# Substitutions at an antibody interface with SUMO

A site that mixes hydrophobic and charged side chains poses a double problem: a binder must fit the nonpolar surface while compensating any charges it removes from water. The site considered here, on small ubiquitin-related modifier (SUMO), spanned a strand, a helix and adjoining loops, with lysines and arginines bordering a hydrophobic patch.

Target sequence: MADEKPKEGVKTENNEHINLKVAGQDGSVVQFKIKRHTPLSKLMKAYCERQGLSMRQIRFRFDGQPINETDTPSQLEMEDEDTIDVFQQQTGGSAL

Starting antibody Fv: VH: EVQLVQSGAEVKKPGASVKVSCKASGYTFEDYNMHWVRQAPGQGLEWIGYIIIEFMVKTYARKFQGRVTMTADTSTSTVYMELSSLRSEDTAVYYCARTLGEDIRSLGYWGQGTLVTVSS VL: DVQVTQSPSSLSASVGDRVTITCRSSQSARHYDGIDLLSWYLHKPGKAPQLLIYEASNRASGVPDRFSGSGSGTDFTLTISSLQPEDFATYYCQQARSRPYTFGQGTKVEIK

The two are predicted to dock like this:
Amino acid sequence: MADEKPKEGVKTENNEHINLKVAGQDGSVVQFKIKRHTPLSKLMKAYCERQGLSMRQIRFRFDGQPINETDTPSQLEMEDEDTIDVFQQQTGGSAL
Amino acid sequence: EVQLVQSGAEVKKPGASVKVSCKASGYTFEDYNMHWVRQAPGQGLEWIGYIIIEFMVKTYARKFQGRVTMTADTSTSTVYMELSSLRSEDTAVYYCARTLGEDIRSLGYWGQGTLVTVSS
Amino acid sequence: DVQVTQSPSSLSASVGDRVTITCRSSQSARHYDGIDLLSWYLHKPGKAPQLLIYEASNRASGVPDRFSGSGSGTDFTLTISSLQPEDFATYYCQQARSRPYTFGQGTKVEIK
């Protein structure tokens, strides 16, 4: 059996596709196969088109953090089968 | 120039499956969605669904959900549509069609069509 | 599903006539960005469909200027200002706002 300790020269590939799940508040899940360097804004736009949603009405988060327009899976260190969460845009909280 | 070349005519028995291919050329294959549309004899055009090739996301009309599968092979720039559990009413010409632009849903480029005949 | 109804289902006309075809969608074809997602196609037997008009009023490249599209929301019109012999075909509208992206039933234009 090969040594399982960290070895010099082993690298995670960063140009291959990963699968990401996009989870809605209704429990729906859509799976995207995306290159690690593709801007996530392209995925978010495709999701909205598929779901019939407006980008203005929803927010996308990974690990609780908003996803910026130019973020890529590589930049956010996403792994295969990671989940992006979709939330309704909060519009009614004027009592604050 | 954009070209979409489909596989040849098919004759099938009820209950069988058919897989139609659509080979694309003249553009960046992954950048545009591919739709499938059919026309049964004496009928109008009927939308089947589409695939977002960049993300391998598929969307099918409810009527075909469970019987249709769309796939793409980026190494050959080819989209496939497979329709299972064929019935006589599935006899039609099947078209692949690419969107006019990345953000335009209108179908600007069409394959030549593939006649699928389902007969007992 | 969104119902898309064309009128008339067929018509006969002479070369040079003005032809008007209407398309009514049971739900608005207007996307959130204000664009009407309504297309017009021409289809001749034995040939692939051809896009004429996209986003309600834009002519596709290479389409003669006798073809024009108008309307918004739920009601749309294709006009052929001076019918030519090559315009003998079946015309379809399609809404692409809501899935399934429904075609109208078609309008067959026959030359006298």
């Amino acid at each position: 059996m090969a040594d399982e300790k960290p070895k010099e020269g082993v690298k995670t590939e960063n140009n291959e596709h990963i699968n990401l799940k996009v989870a809605g508040q209704d429990g729906s899940v859509v799976q995207f196969k995306i290159k690690r360097h593709t801007p996530l804004s392209k995925l978010m736009k495709a999701y909205c088109e598929r779901q019939g949603l407006s980008m203005r009405q929803i927010r996308f988060r990974f690990d609780g953090q908003p996803i910026n327009e130019t973020d890529t899976p590589s930049q956010l260190e996403m792994e295969d089968e990671d989940t992006i969460d979709v939330f309704q845009q909060q519009t009614g909280g004027s009592a604050l | 120039e954009v070209q979409l070349v489909q596989s040849g005519a098919e004759v099938k028995k009820p209950g069988a499956s058919v897989k139609v291919s659509c080979k694309a050329s003249g553009y960046t294959f992954e950048d545009y969605n591919m739709h499938w549309v059919r026309q049964a004899p004496g009928q109008g055009l009927e939308w089947i669904g589409y695939i977002i090739i960049e993300f391998m996301v598929k969307t099918y009309a409810r009527k075909f959900q469970g019987r249709v599968t769309m796939t793409a092979d980026t190494s050959t720039s080819t989209v496939y549509m497979e329709l299972s559990s064929l019935r006589s009413e599935d006899t039609a010409v099947y078209y692949c069609a690419r969107t006019l632009g990345e953000d335009i849903r209108s179908l600007g480029y069409w394959g030549q069509g593939t006649l699928v005949t389902v007969s007992s | 599903d969104v119902q898309v109804t064309q009128s008339p289902s067929s018509l006969s006309a002479s070369v040079g006539d003005r032809v008007t075809i209407t398309c009514r969608s049971s739900q608005s074809a207007r996307h959130y960005d204000g664009i009407d997602l309504l297309s017009w196609y021409l289809h001749k037997p034995g040939k692939a469909p051809q896009l004429l008009i996209y986003e309600a009023s834009n002519r596709a490249s290479g389409v003669p200027d006798r073809f024009s599209g108008s309307g918004s929301g739920t009601d749309f019109t294709l006009t052929i200002s001076s019918l030519q012999p090559e315009d003998f075909a079946t015309y379809y509208c399609q809404q692409a706002r809501s899935r399934p992206y429904t075609f109208g039933q078609g309008t067959k234009v026959e030359i006298k």

Binder residues are marked HC (heavy chain) or LC (light chain), and numbering is sequential along each chain. Each variant was compared with the parent, the best design up to that round. All structures and effects came from a structural model and remain plausible predictions, untested by experiment.

## 1. HC Phe55 to Leu

HC Phe55, in CDR-H2, lay against target Phe32, Ile34, Lys42, Leu43 and Ala46, and shared a main-chain hydrogen bond with target Lys33. Leucine was predicted to impair binding severely.

The variant could not be placed reliably on the target. Leucine is hydrophobic too, but probably could not fill the space between strand and helix as the flat ring did.

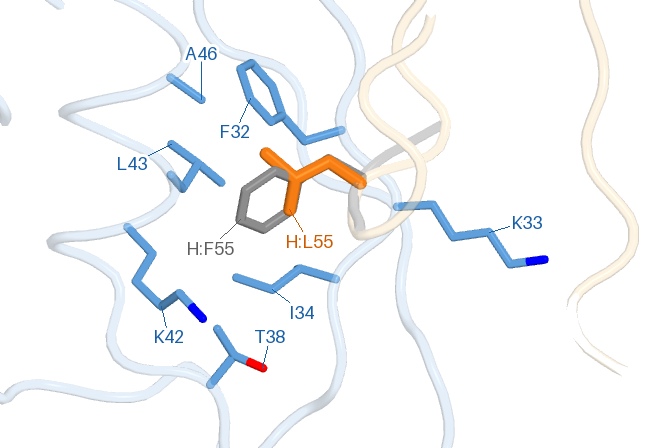
HC Phe55 to Leu, overlaid on the parent's pose, with the old side chain in gray, the new one in orange and target residues, including Phe32, Ile34 and Leu43, in blue. These views use one predicted model apiece and draw its polar contacts as dashes; the text follows the consensus of the predictions, so the two can differ.

## 2. HC Asp103 to Gly

In CDR-H3, HC Asp103 formed a salt bridge with target Lys45. Glycine was predicted to be tolerated, leaving binding about the same, and the parent was retained.

Glycine made no lasting target contact, and LC Tyr32 lost its hydrogen bond to the backbone of target Gly52. The salt bridge apparently contributed little, as is common for ion pairs exposed to water.

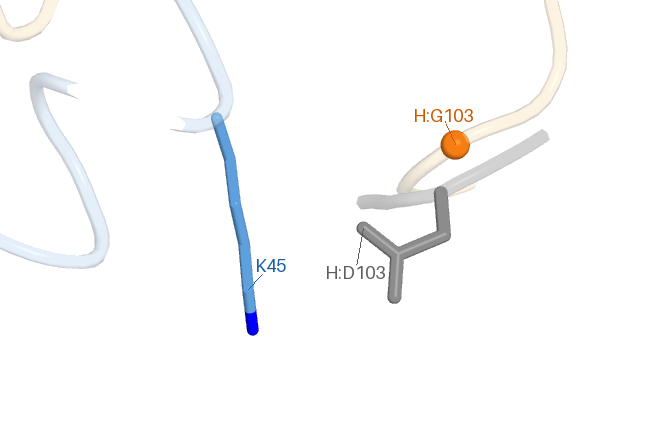
HC Asp103 to Gly, with target Lys45.

## 3. HC Phe55 to Glu

This substitution put a carboxylate where the ring of HC Phe55 had met target Phe32, Ile34 and Leu43. The variant was predicted to bind far worse.

No dependable pose emerged. Although target Lys42 was nearby, burying a charge among nonpolar side chains probably cost more than any ion pair could repay.

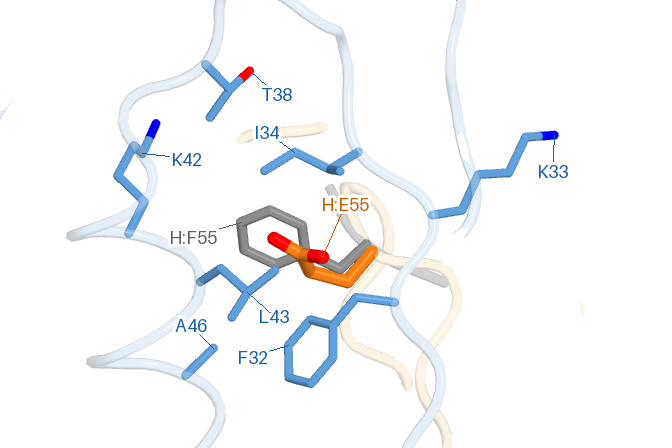
HC Phe55 to Glu, overlaid on the parent's pose near target Phe32, Ile34, Lys42 and Leu43.

## 4. HC Val57 to Ile

HC Val57 rested against target Phe32 and Arg50, and isoleucine enlarged it by one methylene group. The substitution was expected to hurt binding greatly.

The modelled complex became uncertain. Since both residues are hydrophobic and beta-branched, a tight limit on space seemed the likeliest cause.

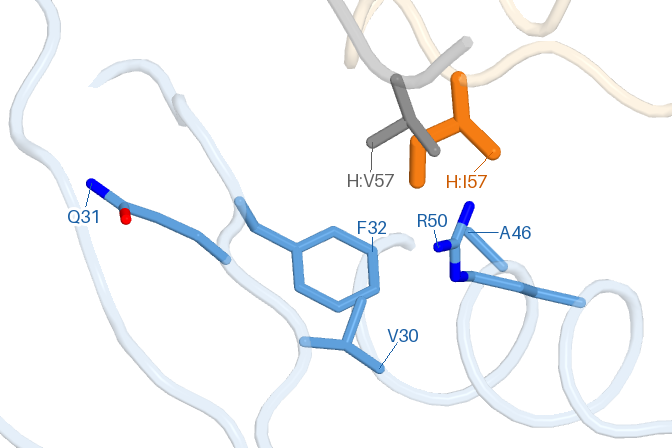
HC Val57 to Ile, with target Val30, Phe32 and Arg50.

## 5. HC Phe55 to Trp, HC Met56 to Gln and HC Asp103 to Trp

In the parent, HC Phe55 occupied the hydrophobic patch, HC Met56 lay along target Lys33, and HC Asp103 paired with target Lys45. Replacing them together was predicted to be highly damaging.

New contacts could not be assigned with confidence. An indole may have been too large for HC position 55, but no substitution could be blamed individually.

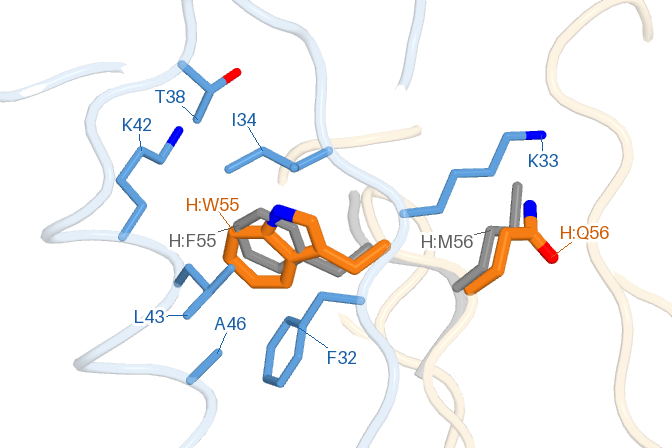
HC Phe55 to Trp and HC Met56 to Gln, overlaid on the parent's pose near target Phe32, Lys33 and Ile34.

## 6. HC Glu54 to His

HC Glu54 made a salt bridge with Lys42 on the target helix. With histidine there, the design was predicted to bind much worse.

The model settled on no clear arrangement. Histidine is mostly uncharged at neutral pH, so it presumably could not replace the carboxylate as a partner for lysine.

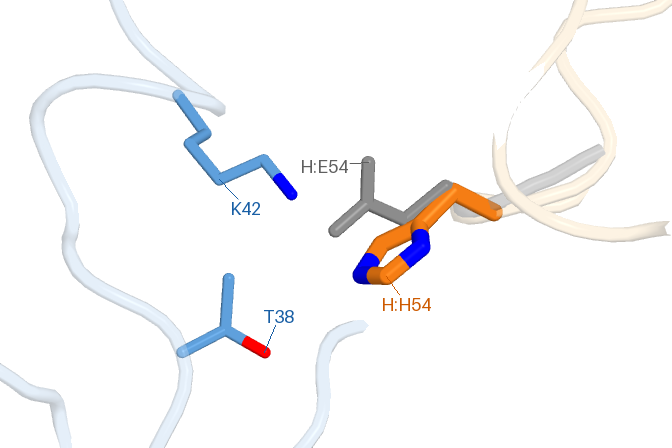
HC Glu54 to His, overlaid on the parent's pose beside target Thr38 and Lys42.

## 7. HC Glu30 to Tyr

From CDR-H1, HC Glu30 formed an ion pair with target Lys35. Tyrosine was expected to hurt binding.

Its contacts remained uncertain. Removing a negative charge may have weakened the attraction to this lysine-rich face.

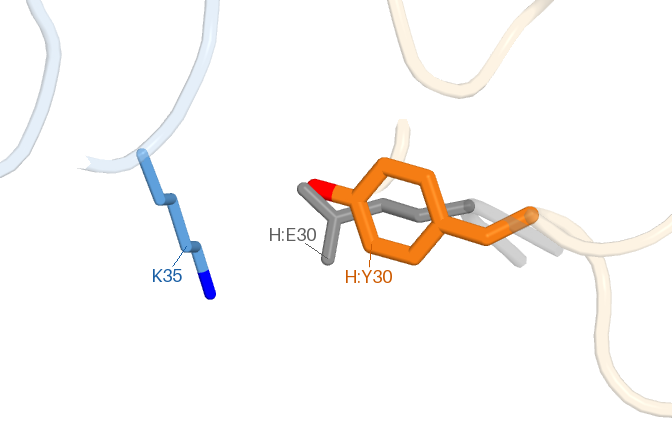
HC Glu30 to Tyr, with target Lys35.

## 8. HC Val57 to Trp

Here a bulky indole replaced the compact HC Val57, which touched target Phe32 and Arg50. This was predicted to impair binding sharply.

No trustworthy pose was obtained. Tryptophan can stack with both phenylalanine and arginine, but it probably lacked the room to do so.

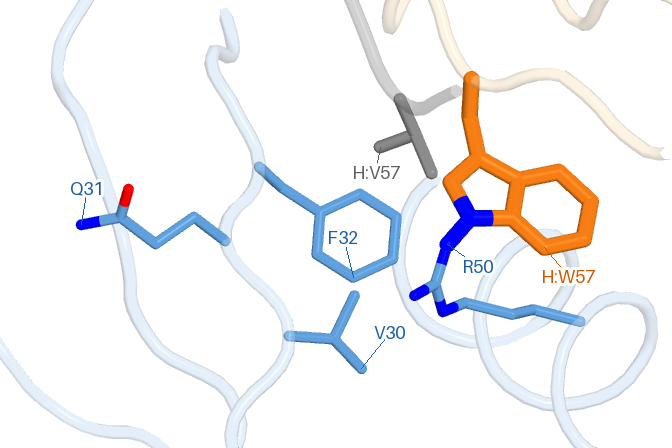
HC Val57 to Trp, with target Val30, Phe32 and Arg50.

## 9. HC Glu54 to Met

Methionine kept roughly the reach of HC Glu54 without the charge that paired with target Lys42. The variant was predicted to bind worse.

Its placement was again unreliable. The setback was smaller than with histidine, perhaps because methionine is more flexible, but both results suggested that the charge mattered.

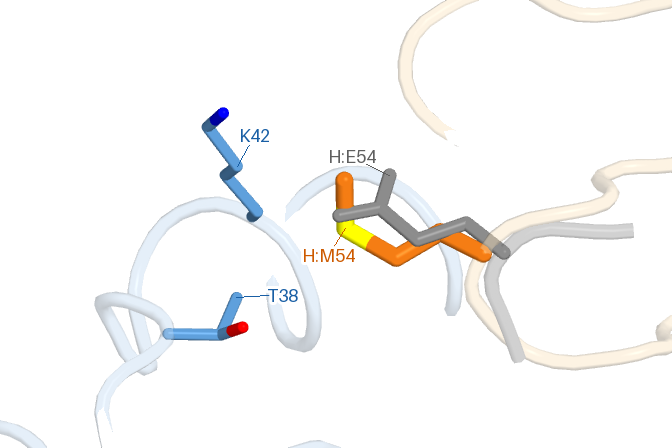
HC Glu54 to Met, with target Thr38 and Lys42.

## 10. HC Val57 to Phe

This round exchanged HC Val57, the neighbour of target Phe32 and Arg50, for an aromatic residue smaller than tryptophan. It was predicted to be very damaging.

The binding geometry was left unresolved. Isoleucine, tryptophan and phenylalanine all exceed valine in volume, which made crowding the simplest shared explanation.

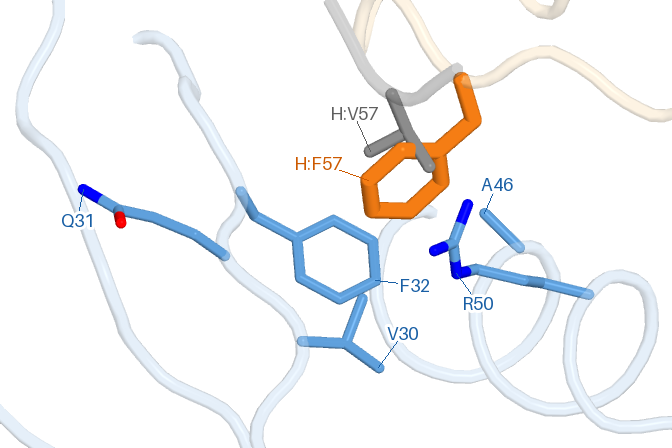
HC Val57 to Phe, with target Phe32, Ala46 and Arg50.

## 11. HC Asp103 to Gln

A longer, neutral amide replaced HC Asp103, the salt-bridge partner of target Lys45. Glutamine was predicted to impair binding, so the starting design remained the parent.

No reliable contacts were available to explain this. Loss of the charge seemed insufficient, because glycine had been tolerated. The longer side chain may instead have been awkward to accommodate.

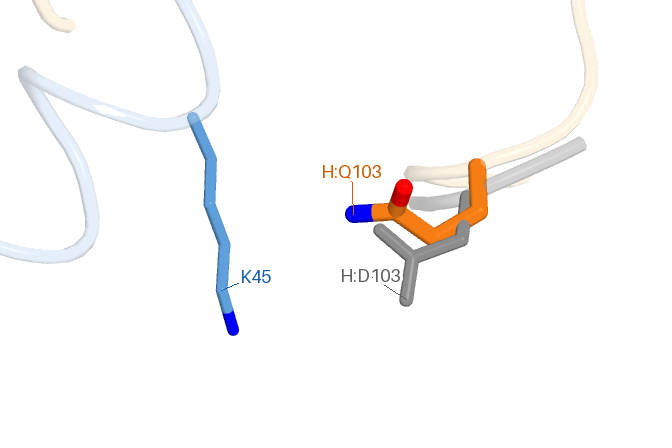
HC Asp103 to Gln, with target Lys45.

## 12. LC Arg99 to Tyr

LC Arg99, in CDR-L3, lay against target Arg50 and hydrogen-bonded to its backbone. Tyrosine was predicted to improve binding greatly, and this variant became the parent.

LC Tyr99 kept both the packing and the hydrogen bond. The gain therefore probably came from the chemistry of the pairing: repulsion between arginines was removed, and an aromatic ring can interact favorably with a guanidinium group.

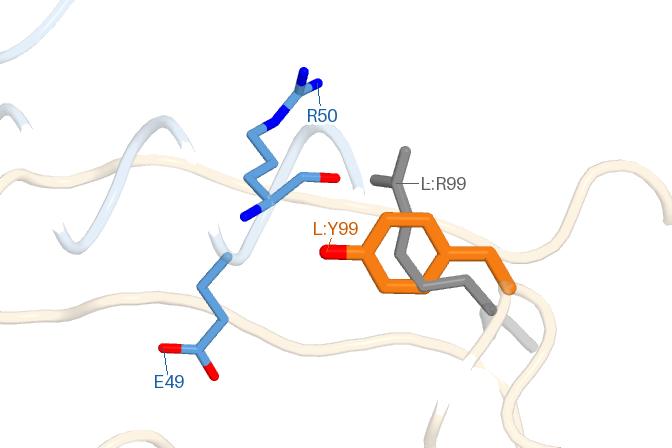
LC Arg99 to Tyr, with target Glu49 and Arg50.

## 13. HC Met56 to Glu

HC Met56 ran alongside Lys33 on the target strand. Glutamate was expected to help binding, and it was carried forward with LC Tyr99.

HC Glu56 preserved the packing and added a salt bridge to that lysine. This apparently outweighed the loss of hydrogen bonds elsewhere, between the HC Lys58 backbone and target Arg50, and between LC Tyr99 and the backbone of that arginine.

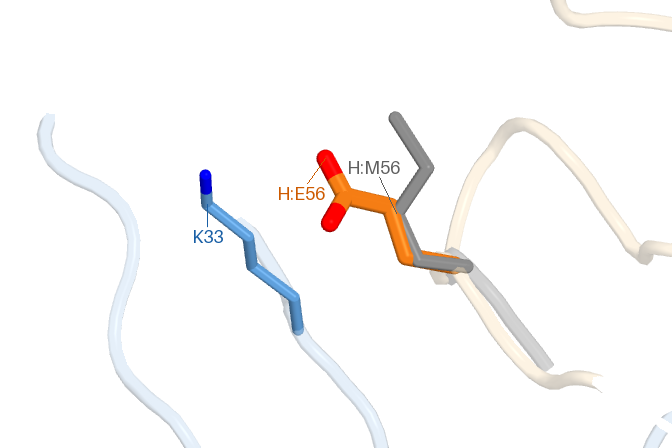
HC Met56 to Glu, with target Lys33.

## 14. HC Glu54 to Gly, HC Phe55 to Trp and HC Val57 to Tyr

In this parent, HC Glu54 paired with target Lys42, HC Phe55 filled the hydrophobic patch, and HC Val57 touched target Val30 and Phe32. The combined variant was predicted to bind far worse and was set aside.

It had no well-defined pose. Losing the acid and enlarging the valine echoed earlier setbacks, although the individual effects could not be separated.

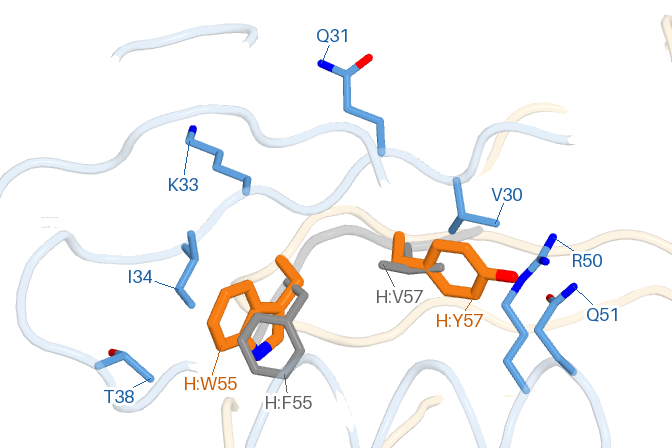
HC Phe55 to Trp and HC Val57 to Tyr, overlaid on the parent's pose near target Val30, Lys33, Ile34 and Arg50.

## 15. HC Arg105 to Thr, HC Ser106 to Gly and LC Tyr32 to Pro

HC Arg105 only grazed target Glu49 in the parent, HC Ser106 had no persistent target contact, and LC Tyr32 lay against target Leu53, Ser54 and Gln57. Together the substitutions were predicted to be advantageous, and all were kept.

Neither new HC residue engaged the target steadily, while the backbone of LC Pro32 accepted a hydrogen bond from target Arg56. LC His31 gained contact with target Gly52 and a hydrogen bond to the backbone of target Leu53, and HC Val57 again touched target Arg50. Proline may have reshaped CDR-L1 favorably, but the credit belonged to the set.

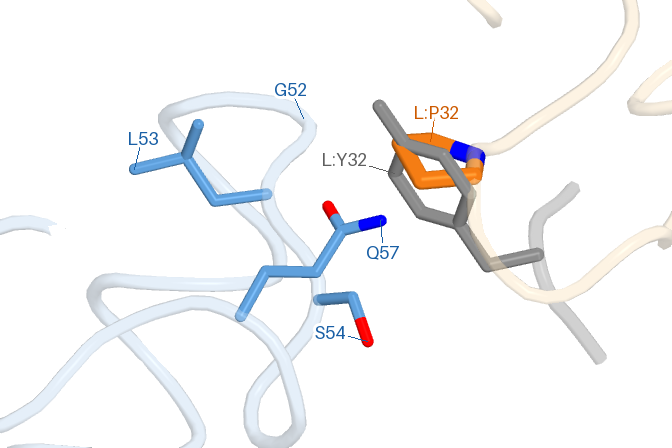
LC Tyr32 to Pro, with target Gly52, Leu53, Ser54 and Gln57.

## The best design and what the target favored

The variant from round 15 ranked highest and was predicted to bind far better than the start, with a confidently modelled interface. It carried HC Met56 to Glu, HC Arg105 to Thr, HC Ser106 to Gly, LC Tyr32 to Pro and LC Arg99 to Tyr.

Final sequence: VH: EVQLVQSGAEVKKPGASVKVSCKASGYTFEDYNMHWVRQAPGQGLEWIGYIIIEFEVKTYARKFQGRVTMTADTSTSTVYMELSSLRSEDTAVYYCARTLGEDITGLGYWGQGTLVTVSS VL: DVQVTQSPSSLSASVGDRVTITCRSSQSARHPDGIDLLSWYLHKPGKAPQLLIYEASNRASGVPDRFSGSGSGTDFTLTISSLQPEDFATYYCQQARSYPYTFGQGTKVEIK

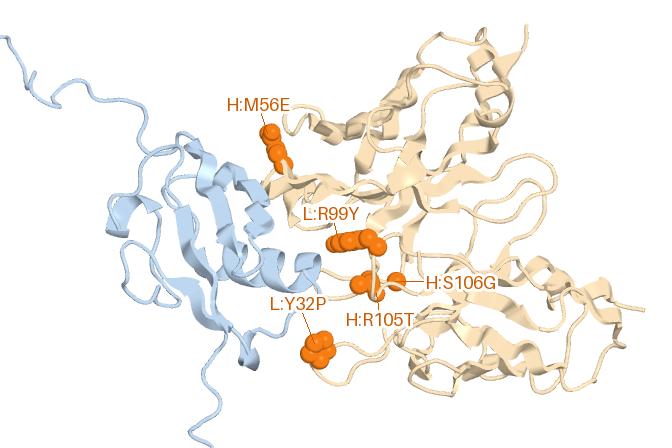
The whole final complex, with the target in pale blue, the binder in pale orange and side chains that differ from the start as orange spheres.

The predictions favored a closely fitted hydrophobic centre in CDR-H2: phenylalanine at HC position 55, between the target's strand and helix, and a small valine at HC position 57. Beside these they favored acids, with HC Glu54 facing target Lys42 and HC Glu56 facing target Lys33. Glutamate was also preferred to tyrosine at HC position 30, although its salt bridge was absent from the final model. HC Asp103 seemed less important and ended near the like charge of target Glu49.

On the light chain, the predictions favored a neutral aromatic residue, LC Tyr99, against target Arg50. LC His31, LC Pro32 and LC Arg97 supplied hydrogen bonds along the target segment from Gly52 to Arg56, where LC Asp33 added a salt bridge to the arginine.

The changes to avoid, by these predictions, were replacing HC Phe55 with an aliphatic or charged residue, enlarging HC Val57, neutralizing HC Glu54, and setting a positive charge against target Arg50.